Ranking nanobody variants against a DUF1330 protein

The target is a DUF1330 domain-containing protein from Rhodobacterales, possibly a single domain of it.

Target sequence: MTATVIALVTLREDQQLALSEYLRVTEPLLKKAGGRVVKRFEINEVIVGHRPARSVVIVEYPDRAAVDSVFESPEYKGIIPVRDIAFADYHVSIVET

Starting nanobody: AVQLQASGGGFVQPGGSLRLSCAASGFTSSIVVTGWFRQAPGKEREFVSYIRWSDGSTYYEDSVKGRFTISRDNSKNTVYLQMNSLRAEDTATYYCAALVRDRSSGRYIFYWGQGTQVTVSS

Predicted complex (target, then binder):
């Protein structure tokens, strides 16, 4: 059963360098786990409430174990300090499909 | 402490070229990524380009792609920005920045350099 993940993220101003290093580490992890980015979009306008994030990324994984293999990995845990430099907000959730 | 020294700015006519340099000194750790930002009077600072030290991969904002080239000299901890086909809208203070990993602690630190002025005017 595929597992769908939604990422709600906001890149900090002037942190493209930290983003580069974050992606260098995490993109191979996502590929190794069989993850695939199926949608990416920017939130332009808030109609109701507060802005939840700047960007939304939807990723499909083969199963829940694949998701865990990314986020529980030593490699991912090791890059969290760079993630925290790159992003003002970073939220990742499994969603019902 | 780490210091980044940007240099090579100046006055140039439209269509001209300049080469900026960003030299790093005082390091106790390894540079991961070096990049350039710029800020025009009255505007917010914007990203221009970066180069990753591990594999030399580069990235450019659309407004400079094809005109600017970022490169590095591994032996000198120095990064260059070759700016060709300069336009009036390229007028700005240019800042280099680096993401550095402290090899002893594994911590990441982001550094700004001092700016160098680029003025493109006829």
């Amino acid at each position: 059963m595929t597992a769908t993940v939604i990422a709600l993220v906001t890149l900090r101003e002037d942190q493209q360098l930290a983003l580069s290093e974050y992606l260098r580490v995490t993109e191979p992890l996502l590929k190794k786990a069989g993850g695939r980015v199926v949608k990416r979009f920017e939130i332009n306008e808030v109609i109701v409430g507060h802005r939840p994030a700047r960007s939304v990324v939807i990723v499909e994984y083969p199963d829940r174990a694949a998701v865990d293999s990314v986020f529980e990995s030593p490699e991912y845990k090791g890059i969290i300090p760079v993630r925290d430099i790159a992003f003002a907000d970073y939220h990742v959730s499994i969603v019902e499909t | 402490a780490v210091q980044l020294q940007a240099s090579g700015g100046g006055f140039v006519q439209p269509g001209g070229s300049l080469r900026l340099s960003c030299a790093a000194s005082g390091f106790t750790s390894s540079i991961v990524v070096t990049g350039w930002f710029r800020q025009a009077p009255g505007k917010e600072r914007e990203f221009v380009s970066y180069i990753r030290w591990s594999d030399g991969s580069t990235y450019y904002e659309d407004s400079v792609k094809g005109r600017f080239t970022i490169s590095r000299d591994n032996s000198k901890n120095t990064v260059y920005l070759q700016m060709n086909s300069l336009r009036a809208e390229d007028t700005a203070t240019y800042y280099c920045a680096a993401l550095v990993r402290d090899r002893s602690s594994g911590r990441y630190i982001f550094y700004w350099g001092q700016g160098t002025q680029v003025t493109v005017s006829s």

The starting design sits around a helical leucine, target L17, with each chain numbered sequentially as shown. Binder V33 in CDR1, F37 in the framework, Y50 in CDR2, and L99 and F110 in CDR3 all pack against it. Farther out, binder W112 meets target D14, binder R52 lies along target R24, and binder Y108 reaches target V82. All structures and binding effects here are computational predictions that only experiments could confirm.

1. Y108H/F110S scores far below the starting design. These two CDR3 rings ordinarily rest on target V82 and L17, and with smaller, more polar replacements the nanobody cannot be placed reliably. Lost hydrophobic contact is a likely cause, though the two mutations cannot be judged separately.

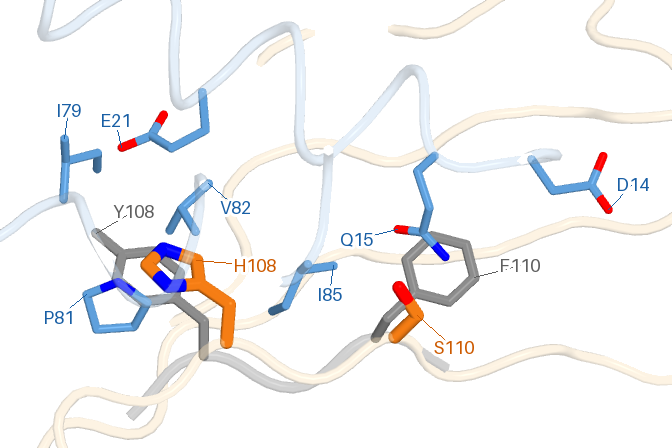
Y108H/F110S overlaid on the earlier pose near target Q15 and V82, with old side chains gray, new ones orange and target residues blue. Here and below, any dashes link polar atoms that lie close in one sampled model; the discussion ignores those that don't recur across predictions.

2. V33P/F110A is predicted to be strongly deleterious. Both original residues touch target L17, and the candidate has no dependable pose. Alanine removes a ring from beside the leucine, while proline may distort the CDR1 backbone.

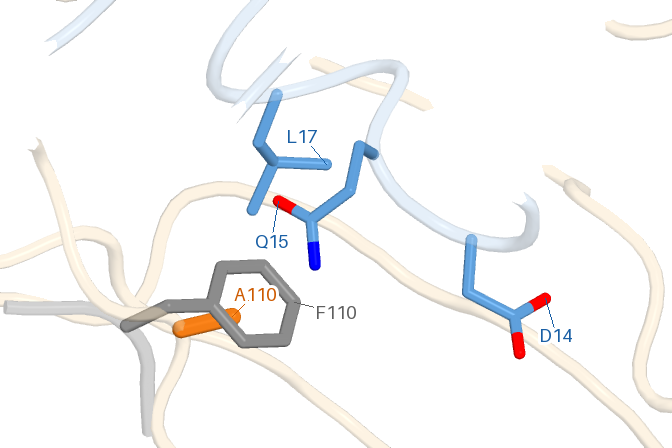
F110A overlaid on the earlier pose beside target D14, Q15 and L17.

3. V33W/Y50L/L99F falls far below the running best. All three positions contact target L17 beforehand, and binder Y50 also hydrogen-bonds to target S20. No clear binding mode emerges, perhaps because two enlarged side chains crowd the leucine while the third loses its ring.

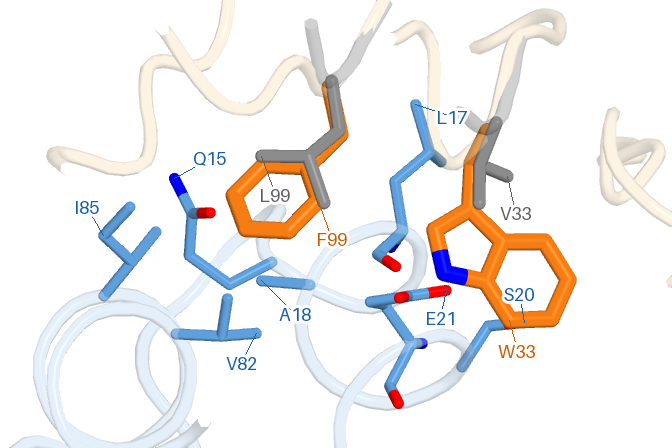
L99F and V33W superimposed on the earlier pose around target L17, A18 and E21.

4. V32I/G35E/L99Y also scores far below the start. Originally, binder V32 meets target E21, binder L99 spans target L17 and E21, and binder G35 just grazes that leucine. The new placement is uncertain, but a glutamate at 35 could bring charge into a hydrophobic patch, where shedding water is costly.

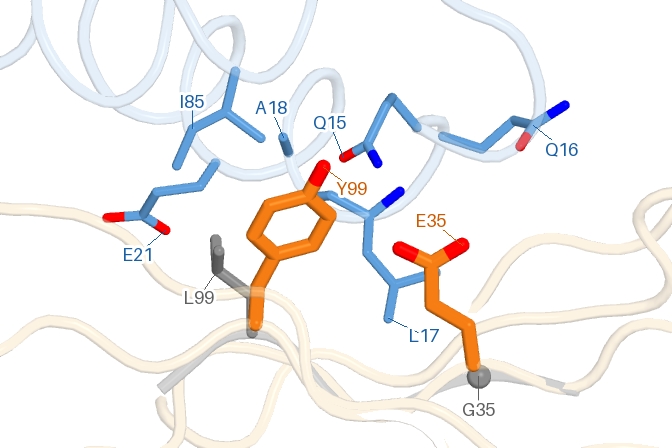
L99Y and G35E laid onto the earlier pose near target L17 and E21.

5. R52Y is predicted to be beneficial and becomes the running best. The CDR2 arginine hydrogen-bonds to target S20 but holds its positive charge close to target R24. Tyrosine keeps the S20 bond and the packing against R24, and adds hydrogen bonds to the side chain and backbone of target E21. Less repulsion and extra bonding plausibly outweigh a lost contact between binder L99 and target L17.

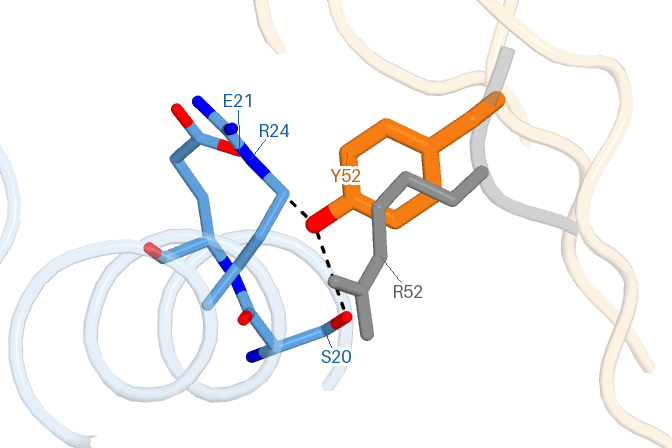
R52Y beside target S20, E21 and R24.

6. V100T/I109G scores above the running best, and both mutations are carried forward with R52Y. In CDR3, V100 has no consistent target contact and I109 only brushes target I85. Neither replacement makes a lasting contact, so the interface does not explain the gain.

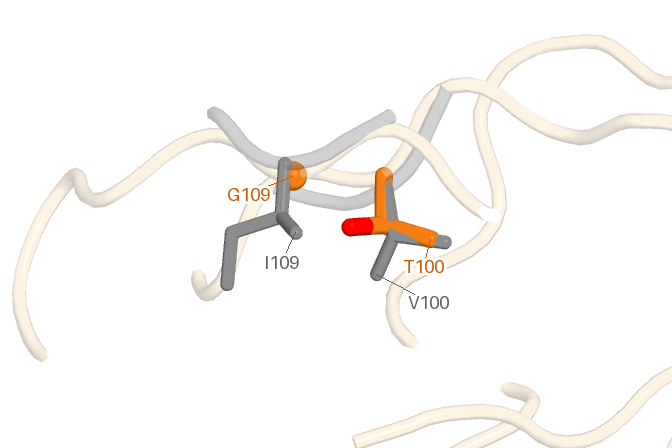
I109G and V100T, with no target residue near enough to draw.

7. For Y50D/A98T, the prediction is strongly deleterious. Aspartate keeps the contact with target L17 and the hydrogen bond to target S20, but lacks the ring's packing against that serine. Position 98 in CDR3 stays marginal. Elsewhere, binder F37 gains target Q16, the bonds of binder Y52 rearrange, and binder R45 loses a salt bridge to target D14. A charge beside the leucine may be a poor substitute for an aromatic face.

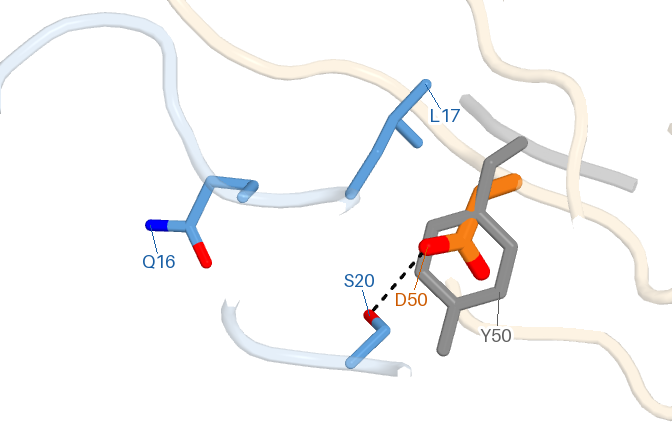
Y50D beside target Q16, L17 and S20.

8. L99I/Y108N/F110V lands far below the running best. The outgoing CDR3 residues cover target A18 and E21, V82, and L17, respectively, and the candidate finds no convincing pose. Removing two rings and reshaping the leucine probably leaves too little matching surface.

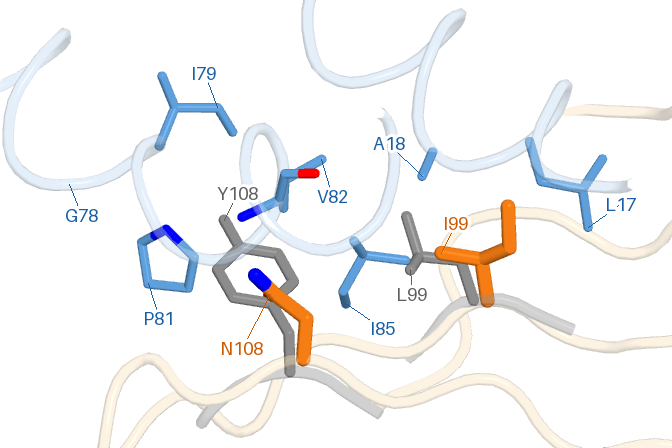
Y108N and L99I overlaid on the earlier pose near target L17, A18 and V82.

9. G35T scores far below the running best. The CDR1 glycine hardly contacts target L17, yet this single mutation leaves the complex without a reliable pose. Glycine's value may be the room it leaves for the leucine, which would also fit the earlier result with glutamate.

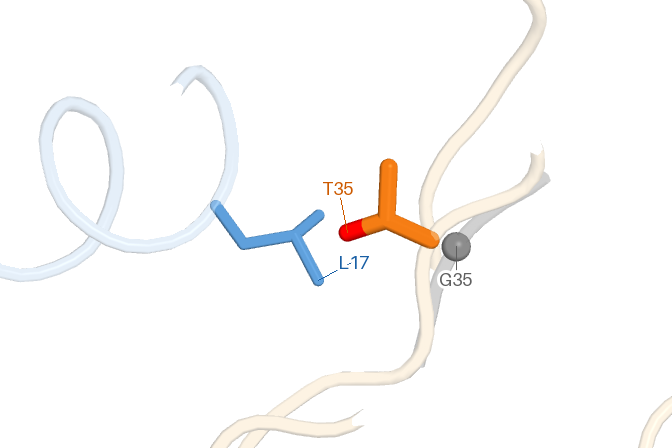
G35T superimposed on the earlier pose beside target L17.

10. G35I/Y50V/F110N is predicted to be strongly deleterious. Binder I35 now presses on target L17, binder V50 meets target E21 in place of L17 and S20, and binder N110 hydrogen-bonds to target Q15 and the L17 backbone. The whole nanobody shifts, however, with its V33 losing target L17 and its F37 losing target D14. The new contacts apparently do not compensate for the original fit.

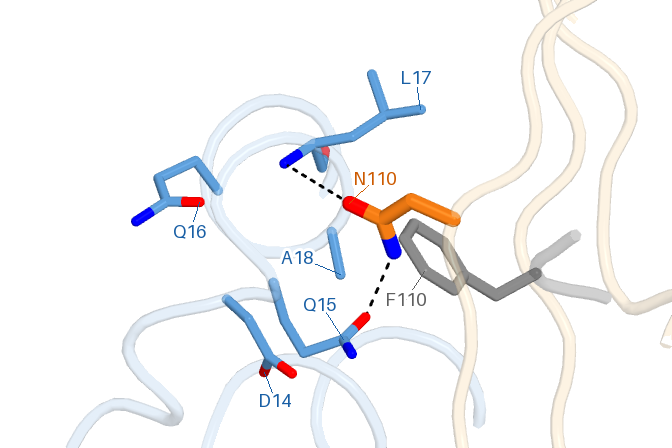
F110N among target D14, Q15, Q16, L17 and A18.

11. Y52W comes in far below the running best. Tryptophan lies against target S20, E21 and R24 but makes none of tyrosine's hydrogen bonds. Binder Y50 also loses its bond to target S20, although binder Y108 gains contacts with target E21 and I79. Position 52 seems to need the size and bonding geometry of a phenol.

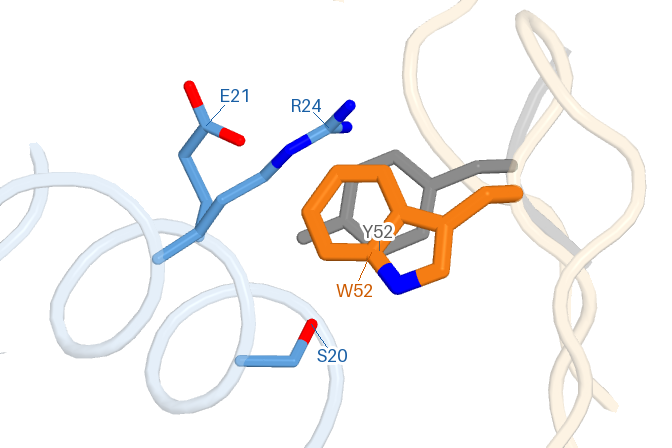
Y52W against target S20, E21 and R24.

12. The prediction for Y108L is strongly deleterious. Tyrosine rests on target V82, whereas the leucine variant has no trustworthy placement. Since leucine is hydrophobic too, this CDR3 position probably depends on the reach or breadth of a large ring.

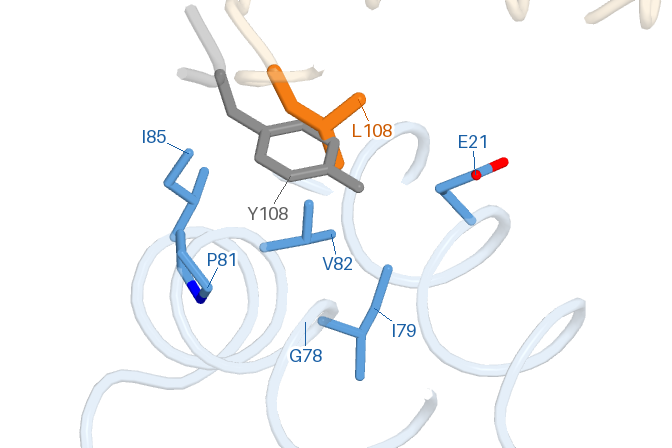
Y108L near target E21, I79, P81 and V82.

13. Y50F/Y108W/F110Y scores above the running best and replaces it. Binder F50 retains its packing against target L17 and S20 without the hydrogen bond. Binder W108 extends from target V82 onto E21, I79 and P81. Binder Y110 keeps target L17, adds Q15, A18 and I85, and hydrogen-bonds to the backbone of target D14, Q16 and L17. Binder F37 also picks up target Q16. Broader packing and a well-placed hydroxyl could explain the gain, but no single mutation can be credited.

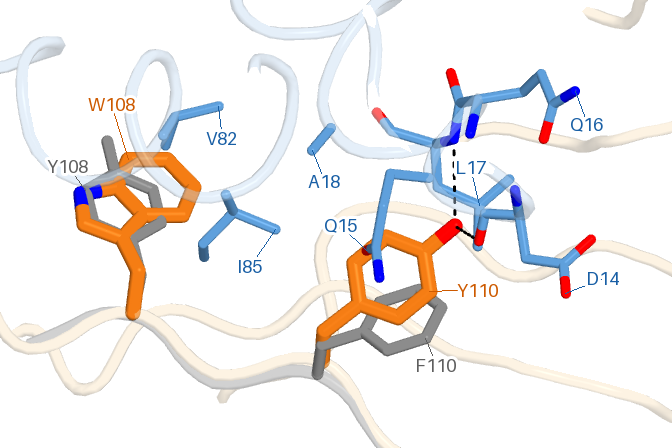
F110Y and Y108W with target D14 through A18, V82 and I85.

14. G35R/L99F scores far below the new running best. Beforehand, binder L99 fits against target L17, A18 and E21, while binder G35 only skims the leucine. No reliable pose remains, consistent with crowding or misplaced charge at the center of the site.

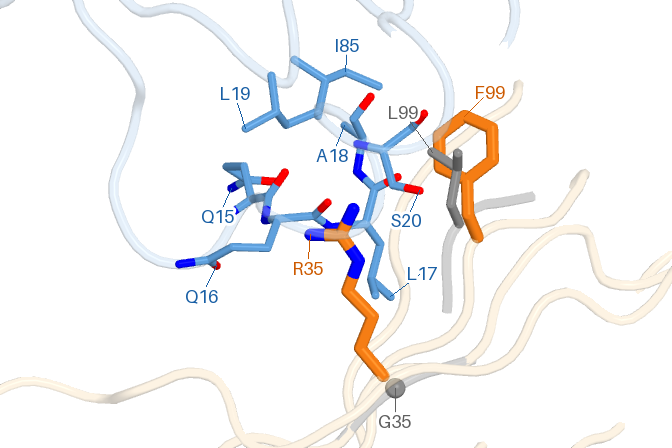
L99F and G35R laid onto the earlier pose around target Q16, L17 and A18.

15. T34S/F50Y is predicted to be neutral, so the running best stays. Position 34 in CDR1 hardly reaches target L17 with either side chain. Tyrosine at 50 restores the hydrogen bond to target S20 with no clear benefit, suggesting that the ring matters more than its hydroxyl.

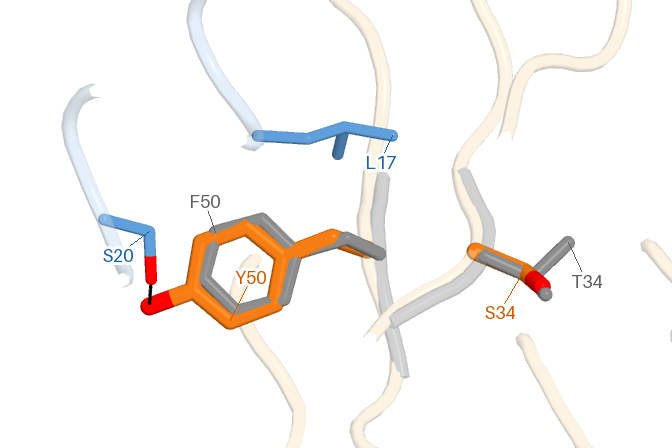
F50Y and T34S beside target L17 and S20.

16. V32T/Y52R/Y110L scores below the running best. Binder position 32 remains at the fringe of target E21. Binder R52 forms a salt bridge with that glutamate but again puts positive charge near target R24. Binder L110 only grazes target Q15 and L17, giving up tyrosine's backbone bonds, and binder F37 loses target Q16. The salt bridge appears insufficient to offset these costs.

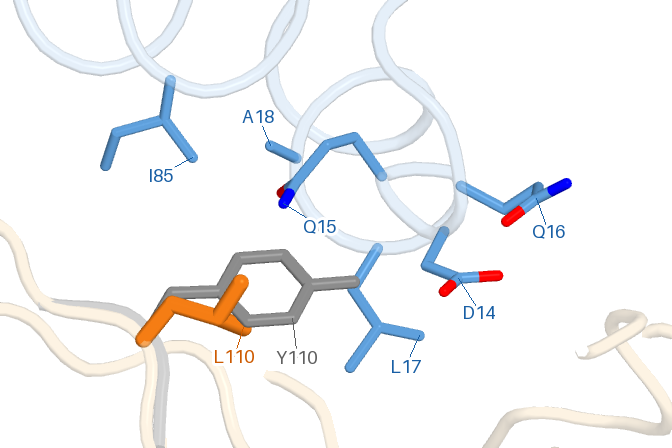
Y110L near target D14 through A18 and I85.

The best design overall is candidate 13, which carries Y50F/R52Y/V100T/Y108W/I109G/F110Y and scores far above the start, with a confidently predicted interface.

Final sequence: AVQLQASGGGFVQPGGSLRLSCAASGFTSSIVVTGWFRQAPGKEREFVSFIYWSDGSTYYEDSVKGRFTISRDNSKNTVYLQMNSLRAEDTATYYCAALTRDRSSGRWGYYWGQGTQVTVSS

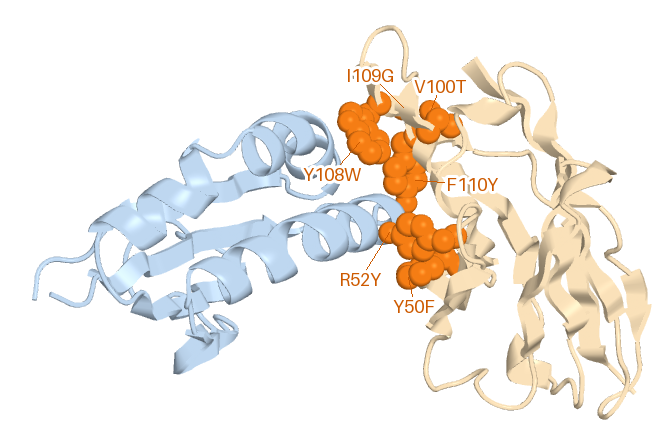
The final complex, with the target pale blue, the binder pale orange and side chains that differ from the start as orange spheres.

The predictions favor a binder that surrounds target L17 with hydrophobic side chains while leaving it room. Binder V33, F37, L99 and a ring at 50, either phenylalanine or tyrosine, supply the packing, with glycine at 35. In CDR3, they favor a large aromatic at 108 against target I79, P81 and V82, together with tyrosine at 110 to bond with the target backbone. Tyrosine at binder 52 suits target S20, E21 and R24. The framework completes the interface, with F47 on target Q16 and with R45 and W112 on target D14.

The changes to avoid are added bulk at binder 35, small or nonaromatic residues at 50, 108 and 110, and arginine or tryptophan at 52. Rings at 33 and 99 also fare poorly, although the evidence there, as at 50 and 110, comes only from combined mutations.